Designing a nanobody against a PqqD family chaperone

The target, a PqqD family peptide modification chaperone from Salinibacter: MDQIPKDTPLIAASSAISTDLEGEAVILDTDASEYYGLNEVGTRIWTLLEEPRTFEELVSALLEEYDVDRDQCEEDVSKLLRQMMEKDLLNVRPNAPKSDK

The starting nanobody: QVQLVESGGGSVQPGESLRLSCQASGRTSGIVQMAWYRQAPGKQRELVARIASDGTTDYGDSAWGRFTISRDNTRNTVYLQMTSLNVEDTAVYYCNGITVNFGPLEESEDYWGRGTQVTVSS

The site lay on target strands bearing Val26 and Tyr35 to Leu38, beside a helix bearing Gln83, Met84 and Lys87. Nanobody CDR3 ran along it, making backbone hydrogen bonds to target Tyr35, Gly37 and Asn39, while CDR1 met target Val26 and Tyr35. Numbering is sequential along each chain, with no antibody scheme applied.

Every structure and binding effect described here was computed, not measured. Each design was made from, and compared with, the best one so far, called the reference. Mutations always refer to the nanobody.

1. Against the reference, p.Phe102Pro was predicted to bind worse. In CDR3, Phe102 had rested on target Glu24, Val26, Gly37 and Leu38. The mutant could not be placed with confidence, so its contacts were unknown. Proline offers less nonpolar surface and restricts the backbone, either of which may have mattered in this background. The starting design remained the reference.

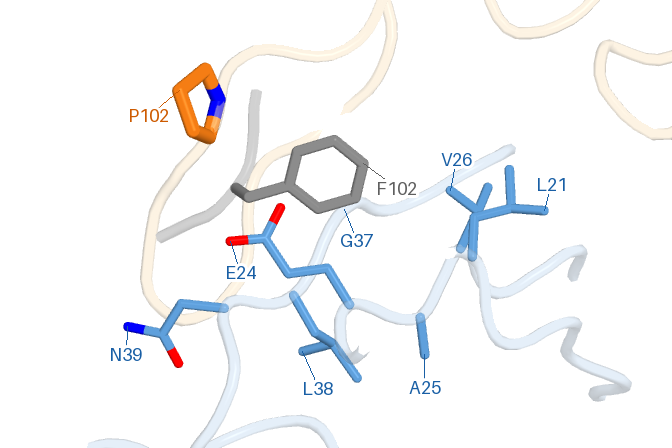
p.Phe102Pro near target Glu24, Val26, Gly37 and Leu38, with the old side chain gray, the new one orange and target residues blue. Throughout, dashed lines are the polar contacts of just the one model drawn; the text goes by what most predictions agree on, which may be fewer bonds.

2. Were p.Glu107Gly adopted, the target would be held more weakly, according to the prediction. Glu107 in CDR3 had lain against target Tyr36 and formed a salt bridge with target Lys87. Glycine can supply neither the packing nor the charge, a plausible reason why no reliable complex emerged. The mutation was dropped.

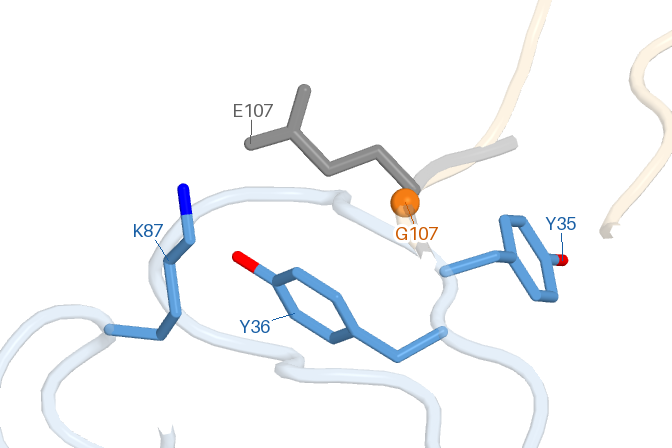
p.Glu107Gly beside target Tyr35, Tyr36 and Lys87.

3. What p.Glu106Met/p.Glu107Val produced was weaker predicted binding, and the pair was discarded. Glu106 had bonded to target Gly37 through its backbone, which methionine could in principle also do. Valine at 107, however, could not pair with target Lys87. The lost charge was a reasonable suspect, but the pose was uncertain and the mutations were not tested separately.

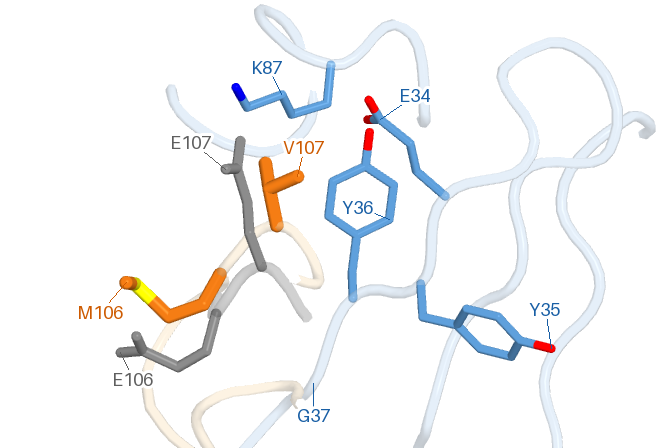
p.Glu106Met/p.Glu107Val with target Tyr36, Gly37 and Lys87.

4. In the model, p.Gly103Lys rendered the nanobody less potent at binding than the reference, and it was not kept. Gly103 in CDR3 had made a backbone hydrogen bond with target Asn39, whereas the mutant had no dependable pose. Glycine permits close approaches and unusual backbone angles, and a side chain here may have interfered with either.

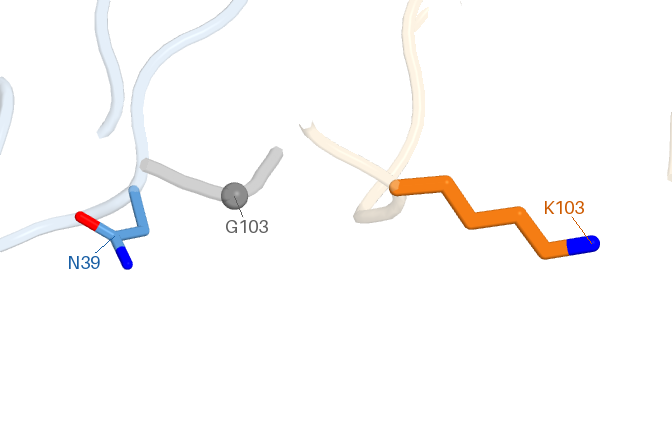
p.Gly103Lys near target Asn39, with the variant laid onto the earlier design's pose.

5. Compared with the reference, p.Gly103Tyr/p.Leu105Tyr was computed to bind worse. Besides the glycine next to target Asn39, it replaced a CDR3 leucine nestled among target Tyr36, Leu38, Gln83, Met84 and Leu89. That largely nonpolar pocket may have been a poor fit for a ring with a hydroxyl. The placement was unreliable, either tyrosine could have been responsible, and neither was retained.

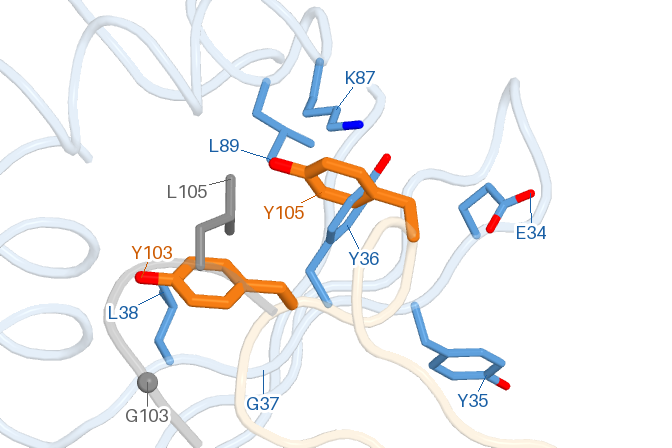
p.Gly103Tyr/p.Leu105Tyr, laid onto the earlier design's pose, with target Tyr36, Leu38, Lys87 and Leu89.

6. With p.Val32Pro, the target was expected to be held more weakly. Val32 in CDR1 had made nonpolar contact with target Val26 and Tyr35. Proline is also nonpolar, but it lacks a backbone NH and may have reshaped the loop. No clear binding mode was found, and valine stayed.

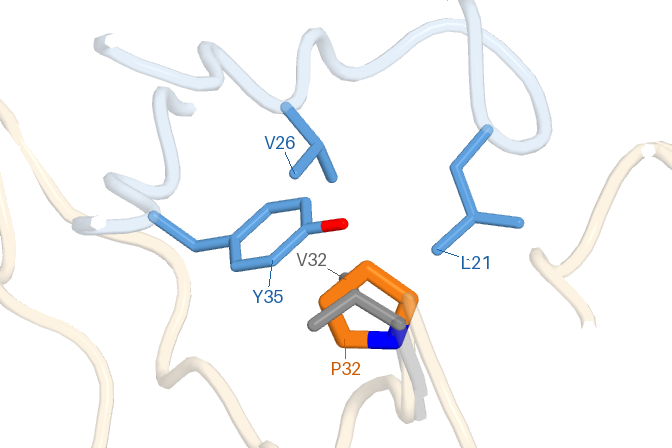
p.Val32Pro near target Leu21, Val26 and Tyr35.

7. The result of p.Gly30Arg was tighter predicted binding. Gly30 in CDR1 had made no lasting contact, and the arginine only grazed target Leu21. Elsewhere, nanobody Phe102 gained contact with target Leu21, and nanobody Val100 exchanged target Tyr36 for Val26. The benefit may have come partly from this resettling, since the arginine's own contact explained little. This design became the reference.

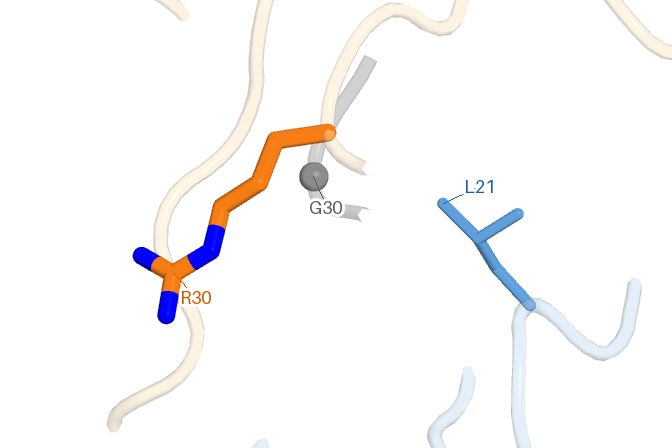
p.Gly30Arg beside target Leu21.

8. Relative to the new reference, p.Leu105Ile made the nanobody a far less potent binder in the calculation. Leu105 had occupied the pocket between the target's strand and helix, and the isoleucine design could not be positioned reliably. These side chains are isomers, but isoleucine branches closer to the backbone. Shape therefore seemed to matter as well as hydrophobicity, and leucine was retained.

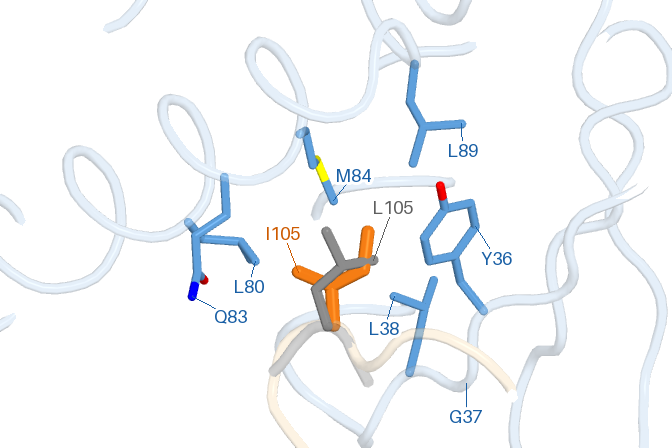
p.Leu105Ile among target Tyr36, Leu38, Gln83, Met84 and Leu89.

9. Set against the reference, p.Pro104Ile/p.Glu107Asp was predicted to bind far worse and was rejected. Pro104 in CDR3 had only brushed target Gly37, Leu38, Asn39, Gly42 and Leu80. Aspartate kept the charge at 107 but shortened the reach toward target Lys87, while isoleucine removed proline's restraint on the loop. With no trustworthy pose, the cause remained open.

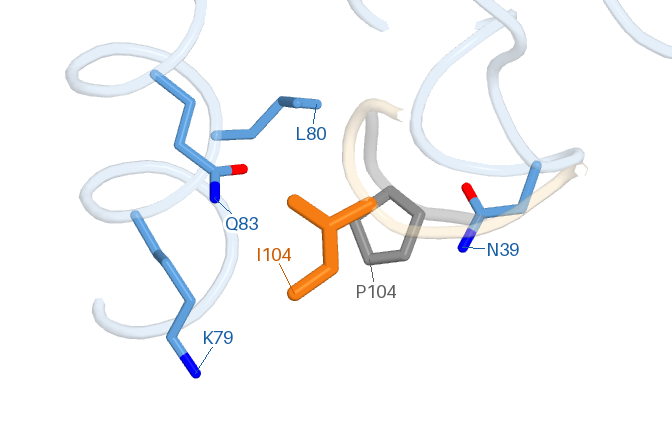
p.Pro104Ile with target Asn39, Lys79, Leu80 and Gln83.

10. Had p.Pro104Ser been adopted, the modelled hold on the target would have been far weaker. The complex was again poorly defined, and the loss of proline's light contacts hardly explained so large an effect. Small, polar serine may have given up rigidity without offering useful packing in return. The reference was unchanged.

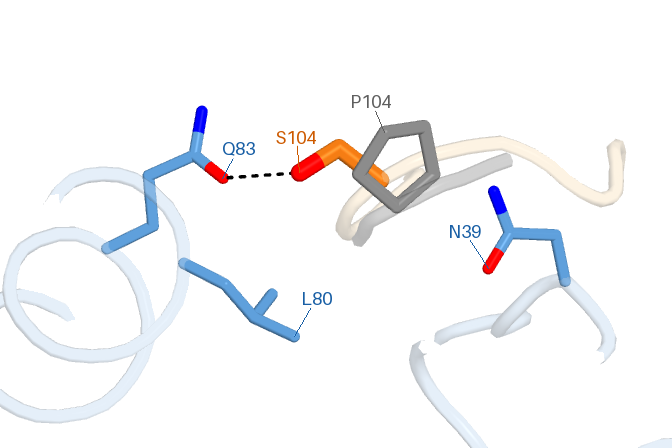
p.Pro104Ser with target Asn39, Leu80 and Gln83.

11. What came of p.Ser29Asn/p.Arg30Phe was weaker computed binding. In CDR1, Ser29 had skimmed target Leu21 and Glu22, and Arg30 had lightly met Leu21. Phenylalanine removed a positive charge near an acidic part of the target, which might have been costly. The new contacts could not be established, nor the two effects separated, and both mutations were dropped.

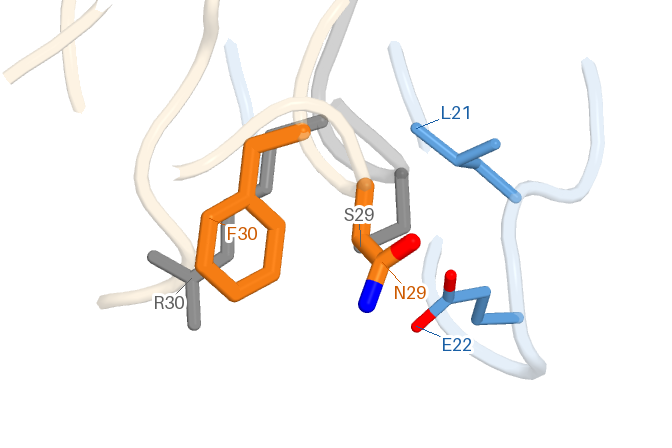
p.Ser29Asn/p.Arg30Phe near target Leu21 and Glu22.

12. The pair p.Ala52Arg/p.Phe102Pro was predicted to make the nanobody far more potent at binding. In CDR2, Ala52 had scarcely reached target Tyr35, whereas the longer arginine hydrogen-bonded to it and lay against target Leu28. Pro102 kept only target Glu24 from phenylalanine's broad footprint. Meanwhile, nanobody Arg30 settled onto target Leu21 and formed a salt bridge with Glu22, and nanobody Val100 regained target Tyr36.

The same proline had fared worse in design 1, without either arginine. Arg52 was thus a likely contributor, but it was never tried alone, and proline's effect may have depended on its surroundings. Both mutations entered the reference.

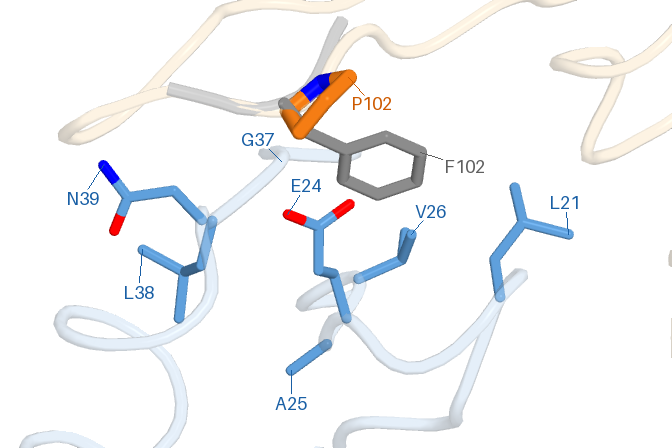
p.Phe102Pro near target Leu21, Glu24, Val26 and Leu38.

13. Next to that reference, p.Ser108Leu was modelled as a far worse binder. Ser108 in CDR3 had sat against target Tyr35 and shared a backbone hydrogen bond with it. Leucine's bulk may have crowded this close pairing, although no convincing pose was available to show it. Serine was kept.

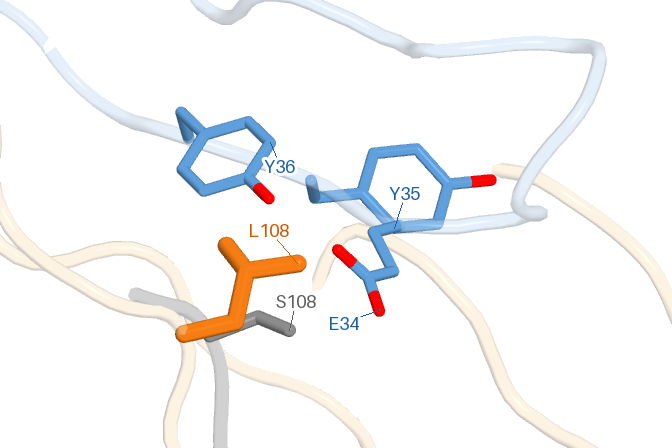
p.Ser108Leu beside target Glu34, Tyr35 and Tyr36.

14. With p.Asn101Gln/p.Pro104Phe in place, the target was predicted to be held more tightly. Gln101 in CDR3 only grazed target Gly37, as asparagine had. Where proline had brushed target Gly37, Asn39 and Gln83, Phe104 lay against Lys79, Leu80 and Gln83 on the target helix. A broad ring can cover leucine and the aliphatic stems of polar residues, perhaps repaying the lost rigidity as serine and isoleucine could not. This suggested a role for Phe104 without isolating it. The pair was carried forward.

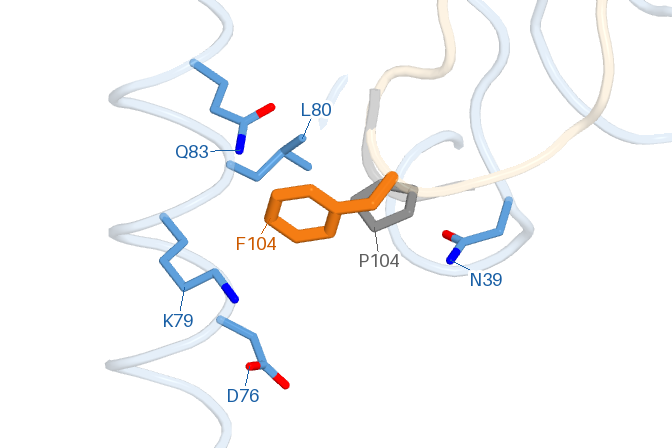
p.Pro104Phe with target Asp76, Lys79, Leu80 and Gln83.

15. The outcome of p.Ile98Ser/p.Gly103Ala was far weaker predicted binding, so the reference stood. Ile98 in CDR3 had pressed against target Tyr35, and serine offered that ring little nonpolar surface. Alanine added a methyl group where glycine had bonded to target Asn39. Either change could have accounted for the loss, and the mutant's position was unresolved.

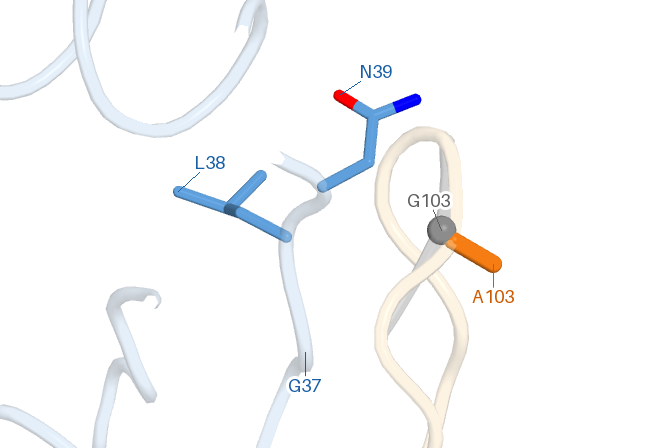
p.Gly103Ala beside target Gly37, Leu38 and Asn39.

16. By computation, p.Arg30Gly/p.Pro102Arg left the nanobody far less potent at binding, and it was set aside. Gly30 gave up arginine's salt bridge with target Glu22, along with its packing and hydrogen bond at target Leu21. Arg102 touched more than proline had, bonding to the backbone of target Glu24 and lying on Glu24, Val26, Gly37 and Leu38. However, nanobody Val100 lost target Tyr35, and nanobody Leu105 lost a backbone bond to target Gly37. The wider footprint at 102 apparently did not offset these losses.

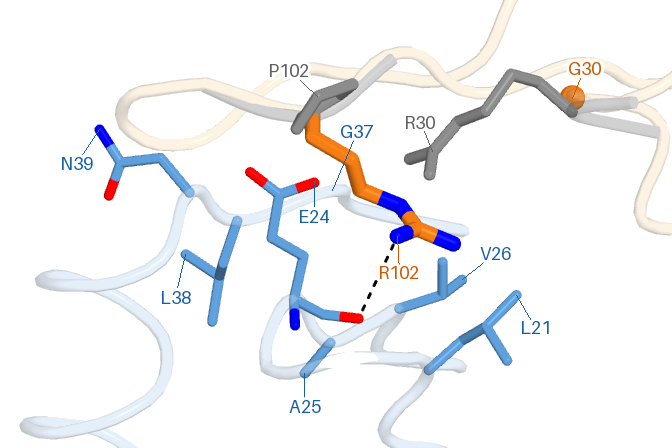
p.Arg30Gly/p.Pro102Arg with target Leu21, Glu24, Val26, Gly37 and Leu38.

17. Against the reference, p.Gly103Asn was predicted to bind far worse and was not adopted. Asn103 preserved the backbone hydrogen bond with target Asn39. Nanobody Leu105 gained target Leu38, while nanobody Phe104 lost target Gln83. These small shifts did not explain the size of the effect. Since every design replacing Gly103 fared worse, the loop probably depended on glycine's compactness or backbone freedom.

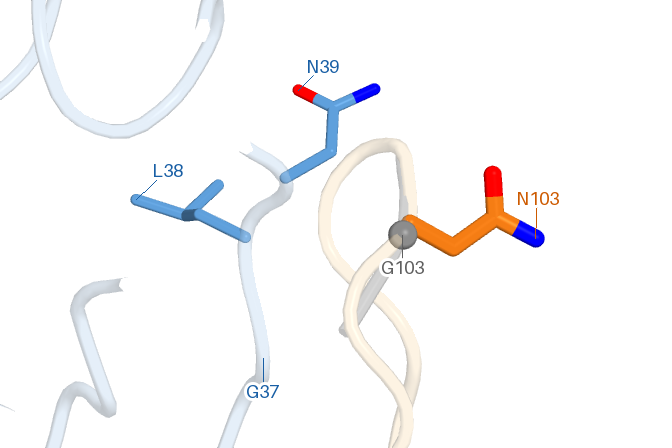
p.Gly103Asn beside target Gly37, Leu38 and Asn39.

The best design overall was design 14, carrying p.Gly30Arg/p.Ala52Arg/p.Asn101Gln/p.Phe102Pro/p.Pro104Phe. It was predicted to bind far better than the starting nanobody, with a confidently modelled interface.

Its sequence: QVQLVESGGGSVQPGESLRLSCQASGRTSRIVQMAWYRQAPGKQRELVARIRSDGTTDYGDSAWGRFTISRDNTRNTVYLQMTSLNVEDTAVYYCNGITVQPGFLEESEDYWGRGTQVTVSS

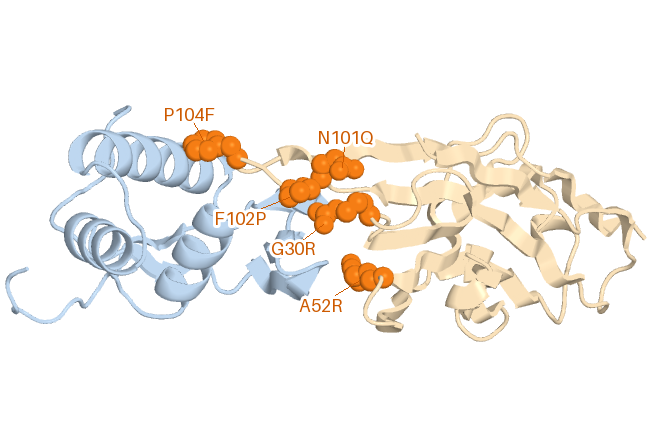
The whole final complex, with the target pale blue, the nanobody pale orange and the side chains that differ from the start as orange spheres.

For this target, the predictions favored a CDR3 whose backbone paired with target Tyr35, Gly37 and Asn39, with glycine at nanobody position 103 and a small serine at 108. They favored leucine at 105 for the nonpolar pocket and glutamate at 107 for target Lys87. Target Tyr35 was a hub, surrounded by the nanobody's nonpolar Val32, Ile98 and Val100 and hydrogen-bonded by its Gln33 and Arg52.

Around this core, the preferred nanobody had arginine at 30 facing target Leu21 and Glu22, and an aromatic ring at 104 against the target helix. Arg52, Gln101, Pro102 and Phe104 were supported only in combination, and Pro102 alone was unfavorable in the starting design. The predictions argued against any tested side chain at 103, early branching at 105, bulk at 108, proline at 32, serine at 104 and loss of the long acidic side chain at 107.